Q: The target is an Alba-like domain-containing DNA/RNA-binding protein from Acidilobus, possibly a single domain of it, and the binder is a nanobody.

Target: MESRSRINVTSSSSAEDYALQAILEFNKGFKQVELYADSDDACKLVDVYLIMKQRMGEALRVVSADVGSSRPRGRNAGYLSIIIERLA

Starting binder: QVQLQESGGGLVQPGGSLRLSCAASGFTDDNYLMSWVRQAPGEGREWVSDIVSRGGDTFYADSVKGRFTIARDNVKNTLYLLMDSLKSDDTAVYYCARVEGVPSGGRPGVYQHWGQGTQVTVSS

Structure prediction before any mutation:
Amino acid sequence: MESRSRINVTSSSSAEDYALQAILEFNKGFKQVELYADSDDACKLVDVYLIMKQRMGEALRVVSADVGSSRPRGRNAGYLSIIIERLA
Amino acid sequence: QVQLQESGGGLVQPGGSLRLSCAASGFTDDNYLMSWVRQAPGEGREWVSDIVSRGGDTFYADSVKGRFTIARDNVKNTLYLLMDSLKSDDTAVYYCARVEGVPSGGRPGVYQHWGQGTQVTVSS
Repeated sequence: MESRSRINVTSSSSAEDYALQAILEFNKGFKQVELYADSDDACKLVDVYLIMKQRMGEALRVVSADVGSSRPRGRNAGYLSIIIERLA
Repeated sequence: QVQLQESGGGLVQPGGSLRLSCAASGFTDDNYLMSWVRQAPGEGREWVSDIVSRGGDTFYADSVKGRFTIARDNVKNTLYLLMDSLKSDDTAVYYCARVEGVPSGGRPGVYQHWGQGTQVTVSS
């Protein structure tokens, strides 16, 4: 069973801040990190991934990416989720 | 109180070498990442290299791979950047910076701790 940490990407911090925290989640021993954002922050979530890829290079693999609704009966509330894994 | 202080910059000819130091004091957190970041005149900041605490994973920008080495001396609490094969476009002010991890699910930390920078000039 793989351990996974989730980072909720919001407007409160920069893409770089989230990318550095994701690297630190791997340093804690998590094998996977889920980067999650509501649709309002989906572009920032992509920027987070790209910053992590720039830094980690071949040490980073995308496991999956998902889109969907975070509030099925609410207004247009989509989400984007990217699960990434650190390779040795 | 926490401090980062860079040193070791200078004027060097192309192909030369320098070792930058970043003395760290007052820090207690053991889950952190430290970076070298540089800024050339009239340009934005450019990430150079990371070292992560504990396992000591290191990462390098493509522009410096094979030429620069980041290292940490835990006894002296000092971060180093060993720079070889220097080129004129390595001319910049070099900063060390530190971000500390937060509990999972918390707000991310930032580069909250920066040194004052040390000038590196590569000129023939």

How does this design sit on the target?

A: It lies mainly against helices. Binder L33, V99 and Y111 cover a hydrophobic patch formed by target L20, I23 and L24. Binder W47, D50, F59 and Y111 surround target R55, while binder N31, V52 and S53 meet target N27. Binder D57 pairs with target R86, and the CDR3 loop runs past target D17, Q21 and K28. Numbering is sequential along each chain, not by an antibody scheme. All structures and binding effects here are computed, not measured.

Q: True or false: predicted binding changes very little with L to K at position 33, E to P at position 100 and V to Y at position 102.

A: False; it deteriorates sharply, so the starting sequence remains the working design. Binder L33 rests on target I23 and L24, and the backbone at binder positions 100 and 102 hydrogen-bonds to target Q21, with 102 also reaching K28. The mutant cannot be placed reliably. A charge on a hydrophobic patch or a proline constraining the loop could be responsible, but the effects are not separated.

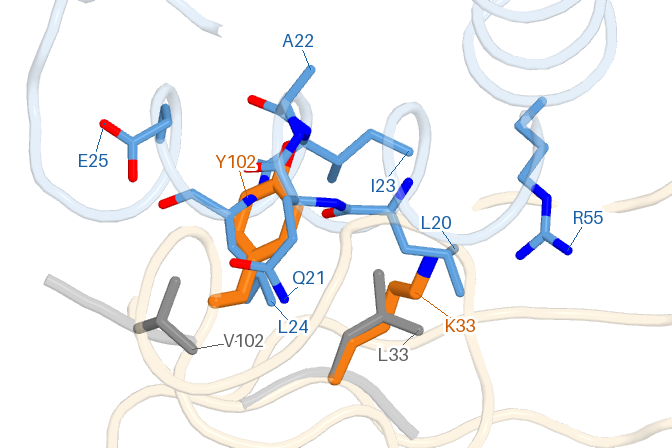
L to K at position 33 and V to Y at position 102 are overlaid on the earlier pose near target I23 and L24, with old side chains gray, new ones orange and target residues blue. Here and below, any dashes link polar atoms that lie close in one sampled model; the text counts only contacts that most of the models share.

Q: Rate L to E at position 33 with Y to L at position 111: helps, hurts, or neutral?

A: Hurts badly in the prediction, and both are dropped. Binder Y111 lies against target L20 and hydrogen-bonds to R55, a bond that a leucine side chain cannot make. Again no dependable pose emerges. Both mutants so far put a charge at binder position 33, suggesting that it needs a hydrophobic residue, though neither tests this alone.

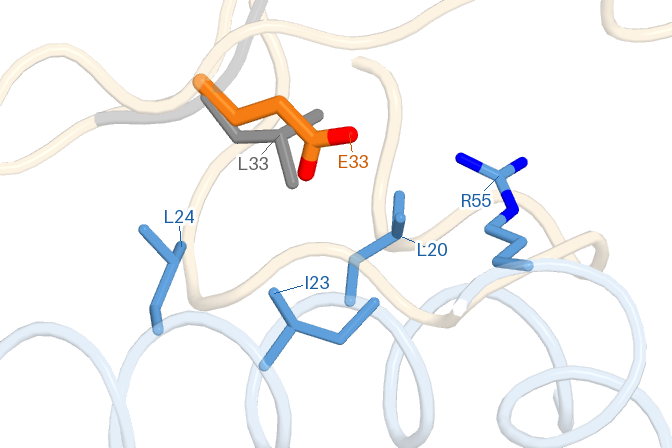
L to E at position 33 is overlaid on the earlier pose beside target L20, I23, L24 and R55.

Q: In the model, does Q to K at position 112 tighten or loosen the complex?

A: It tightens the modelled complex and joins the working design. Neither residue at this CDR3 position keeps a steady contact with the target here, so the contacts do not explain the gain.

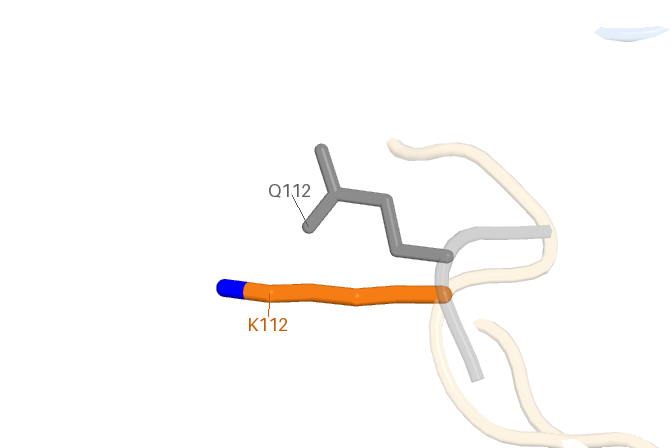
Q to K at position 112 is shown with no target residue close enough to draw.

Q: Is complex formation favoured or disfavoured by V to L at position 102?

A: Disfavoured in the prediction, so valine stays. The binder backbone here keeps its hydrogen bond to target K28 but loses the one to Q21, and binder S104 loses its bond to target E25. The longer side chain may nudge CDR3 out of position.

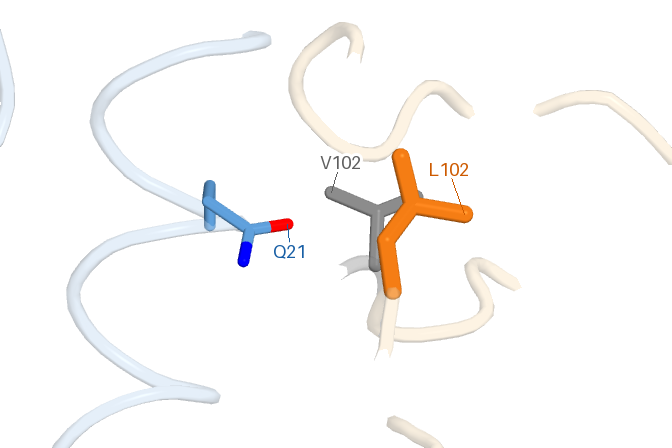
V to L at position 102 is shown beside target Q21.

Q: Is P to W at position 103 predicted to strengthen or weaken binding?

A: Predicted to weaken it greatly, so proline stays. Binder P103 only grazes target K28, and tryptophan finds no lasting contact. Binder V102 loses its backbone bonds to target Q21 and K28, and binder L33 comes away from target L20. Proline probably matters by shaping the loop.

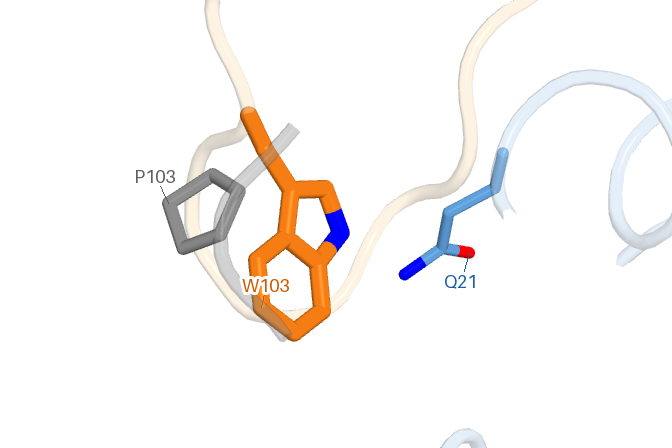
P to W at position 103 is shown near target Q21, with the old binder overlaid on the new pose.

Q: Would a mutant with S to A at position 53 and P to V at position 108 bind less well than the working design?

A: Yes, less well by prediction, and it is set aside. In CDR2, alanine lacks the hydroxyl that bonds to target N27. In CDR3, proline touches target S13, D17, Y18 and Q21, whereas valine reaches only Y18. Binder V102 also loses its bond to target Q21, although binder N31 and V110 gain packing. Either replacement could carry the cost.

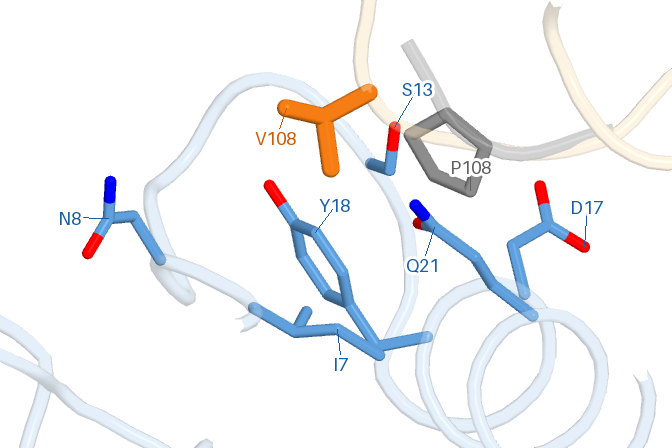
P to V at position 108 is shown with target S13, D17, Y18 and Q21.

Q: True or false: N to H at position 31 with V to R at position 52 changes predicted binding very little.

A: False; predicted binding falls steeply, and neither is kept. Binder N31 hydrogen-bonds to target N27, and binder V52 sits against the same residue. Larger side chains might disturb that site, but the mutant's placement is too uncertain to tell.

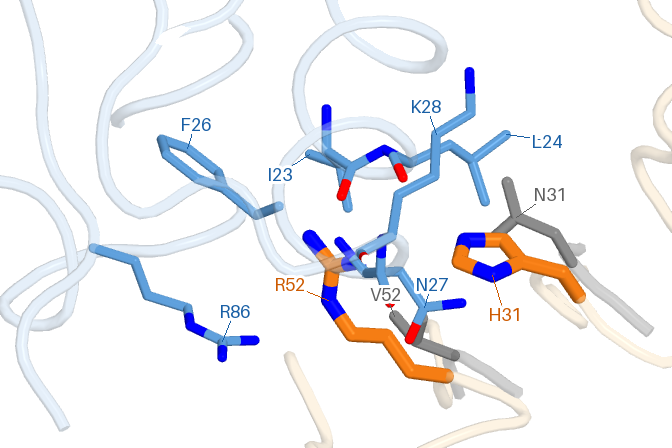
N to H at position 31 and V to R at position 52 are overlaid on the earlier pose near target N27, K28 and R86.

Q: How does F to W at position 59 with Y to H at position 111 rate: helpful, harmful or neutral?

A: Neutral in the model, so the working design stands. Tryptophan keeps phenylalanine's contacts with target R55 and M56 and adds I23, while histidine gives up tyrosine's hold on target L20 and R55. Binder V110 gains packing as binder V52 and V102 lose contacts. The gains and losses may cancel.

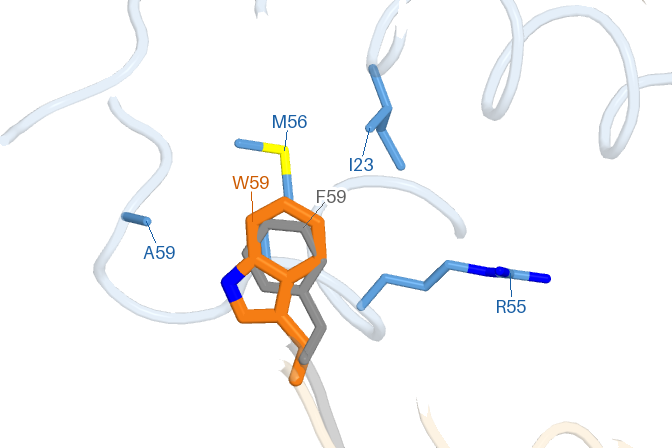
F to W at position 59 is shown with target I23, R55, M56 and A59.

Q: Does N to W at position 31 tighten or loosen the modelled complex?

A: It loosens it, so asparagine stays in CDR1. Tryptophan trades a hydrogen bond to target N27 for packing against N27 and K28. The bonds from binder V102 to target K28 and binder S104 to target E25 also disappear. The added surface apparently does not repay those losses.

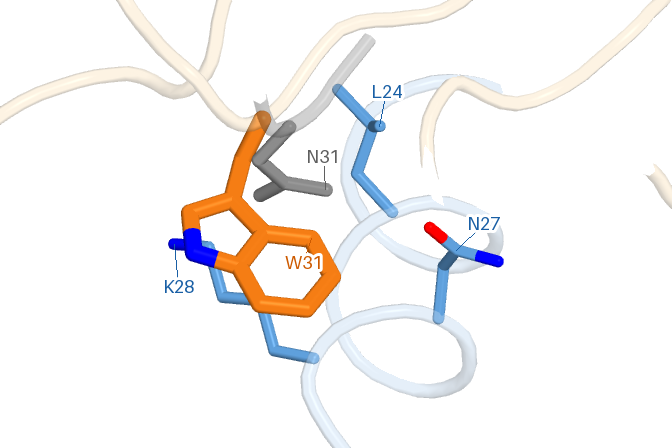
N to W at position 31 is shown with target L24, N27 and K28.

Q: Do G to L at position 101 and G to S at position 109 favour or disfavour complex formation?

A: They are predicted to favour it, and both are carried forward. Binder G101 just brushes target Q21 and L24, whereas leucine settles against both. Serine loses glycine's faint touch on target D17 and Q21. Binder V110 gains packing on target L20 and Q21, and binder N31 bonds to the backbone of target L24. The hydrogen bonds from binder V102 and S104 vanish, so they are not indispensable. Leucine's packing plausibly compensates, though it is not tested alone.

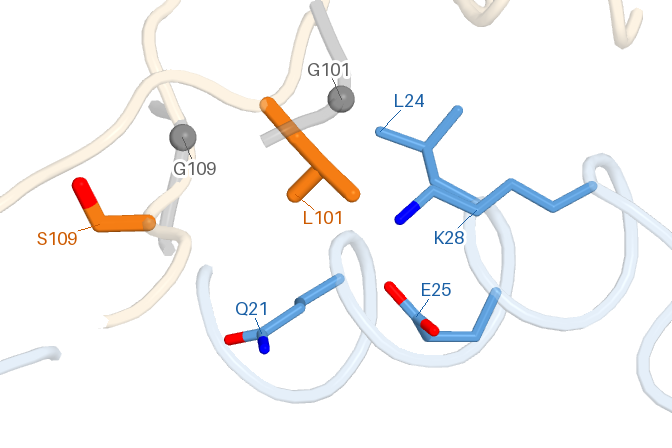
G to L at position 101 and G to S at position 109 are shown with target Q21, L24, E25 and K28.

Q: Is F to Y at position 59 expected to strengthen or weaken binding?

A: Neither; predicted binding stays about the same, and phenylalanine remains. Both rings lie against target R55 and M56, and the added hydroxyl gains no partner on the target.

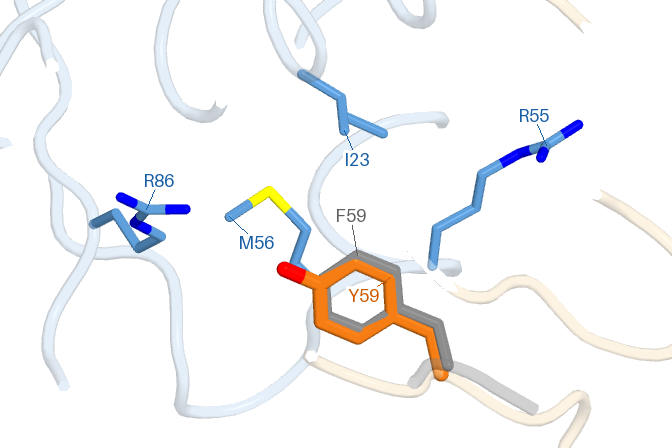
F to Y at position 59 is shown with target I23, R55, M56 and R86.

Q: Would the nanobody bind less well with V to L at position 52, R to S at position 54 and Y to K at position 111?

A: No, it is predicted to bind better, and all three enter the working design. Leucine, like valine, skims target I23 and N27, and now R86 too. Serine preserves arginine's backbone bond and packing with target N27. Binder Y111 has no stable contact by this stage, nor does lysine. Binder D50 gains packing on target R55, while binder N31 and L33 lose contacts with target L24 and L20, respectively. These shifts do not clearly explain the improvement.

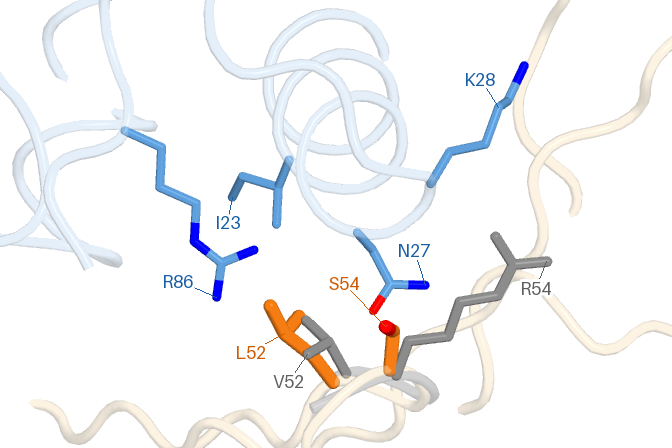
R to S at position 54 and V to L at position 52 are shown with target I23, N27, K28 and R86.

Q: True or false: D to T at position 57 makes very little difference to predicted binding.

A: False; predicted binding improves, and threonine is kept. A salt bridge to target R86, on a strand, becomes a hydrogen bond, and binder L52 now rests against target N27. An exposed salt bridge can be worth little in water, and the neutral residue may let CDR2 seat better.

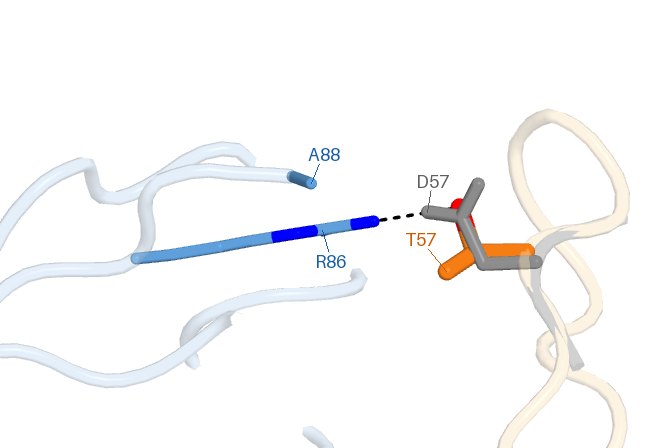
D to T at position 57 is shown with target R86 and A88.

Q: Rate L to F at position 52, S to V at position 54 and P to T at position 108 together: helps, hurts, or neutral?

A: Neutral by prediction, so none is adopted. Phenylalanine extends the contact from target N27 to I23, F26, M56 and R86, and valine retains serine's interactions with target N27. Threonine presses on target Q21, which proline by now only grazes. Binder S35 gains a bond to target R55 as binder D50 loses its packing there. More contact does not necessarily give a better design.

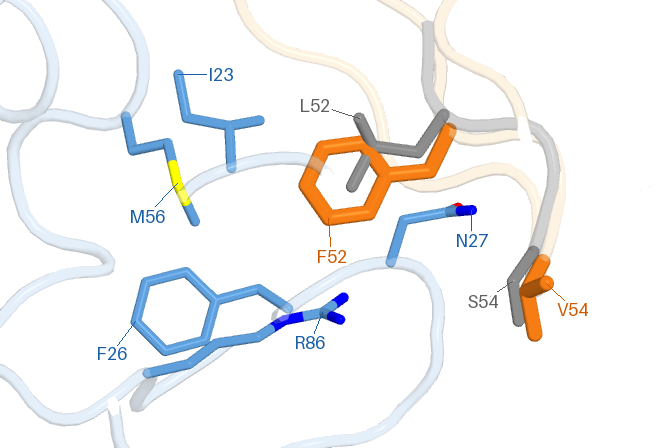
L to F at position 52 and S to V at position 54 are shown with target I23, F26, N27, M56 and R86.

Q: Does S to H at position 53 tighten or loosen the computed complex?

A: It loosens it, so serine stays. Serine bonds to target N27 through both backbone and side chain, while histidine hardly touches it. Binder S54 and D50 also lose packing, despite new hydrogen bonds from binder N31 and Y32. The site seems to suit a small polar residue.

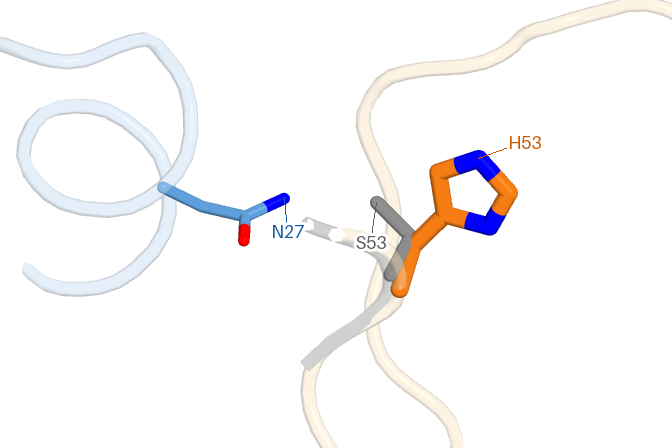
S to H at position 53 is shown beside target N27.

Q: Is complex formation favoured or disfavoured by S to Q at position 53 with K to Y at position 112?

A: Disfavoured in the model, and both are discarded. Glutamine loses serine's bonds to target N27. Binder K112 by now forms salt bridges with target E16 and D17, while tyrosine makes no steady contact. The binder shifts, and its D50 and L52 lose packing. Either replacement could contribute.

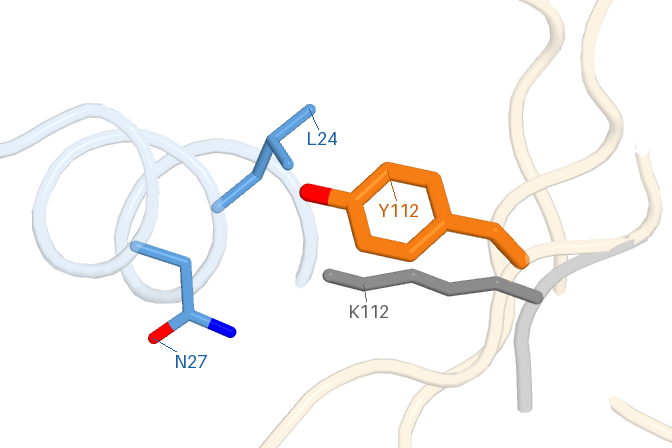
K to Y at position 112 is shown with target L24 and N27, with the old binder overlaid on the new pose.

Q: Which design comes out best overall?

A: The working design carrying L52, S54, T57, L101, S109, K111 and K112. It is predicted to bind far better than the start, and its interface is modelled with confidence.

Final binder: QVQLQESGGGLVQPGGSLRLSCAASGFTDDNYLMSWVRQAPGEGREWVSDILSSGGTTFYADSVKGRFTIARDNVKNTLYLLMDSLKSDDTAVYYCARVELVPSGGRPSVKKHWGQGTQVTVSS

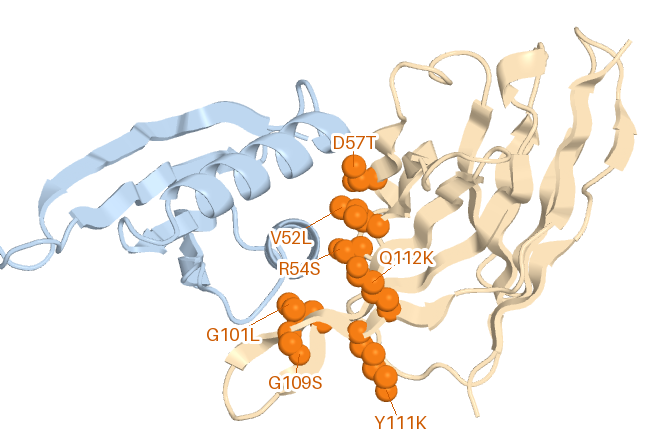
The final complex is shown with the target pale blue, the binder pale orange and the side chains that differ from the start as orange spheres.

Q: What does this target want from a binder?

A: The predictions favour hydrophobic side chains at binder positions 33, 99, 101 and 110, covering the target helix around L20, Q21, I23 and L24. Target N27 is best served by compact hydrogen-bonding partners, binder N31 and S53, supported by L52 and the backbone at position 54. Around target R55 and M56, the model retains binder W47, acidic D50 and an aromatic ring at position 59. It prefers threonine to aspartate at binder position 57, facing target R86, and lysine at binder position 112, facing the acidic target E16 and D17.

The predictions argue against bulky replacements at binder positions 31 and 53, leucine at 102 and tryptophan at 103. Charge at binder position 33 also looks best avoided, though that evidence comes only from combined replacements.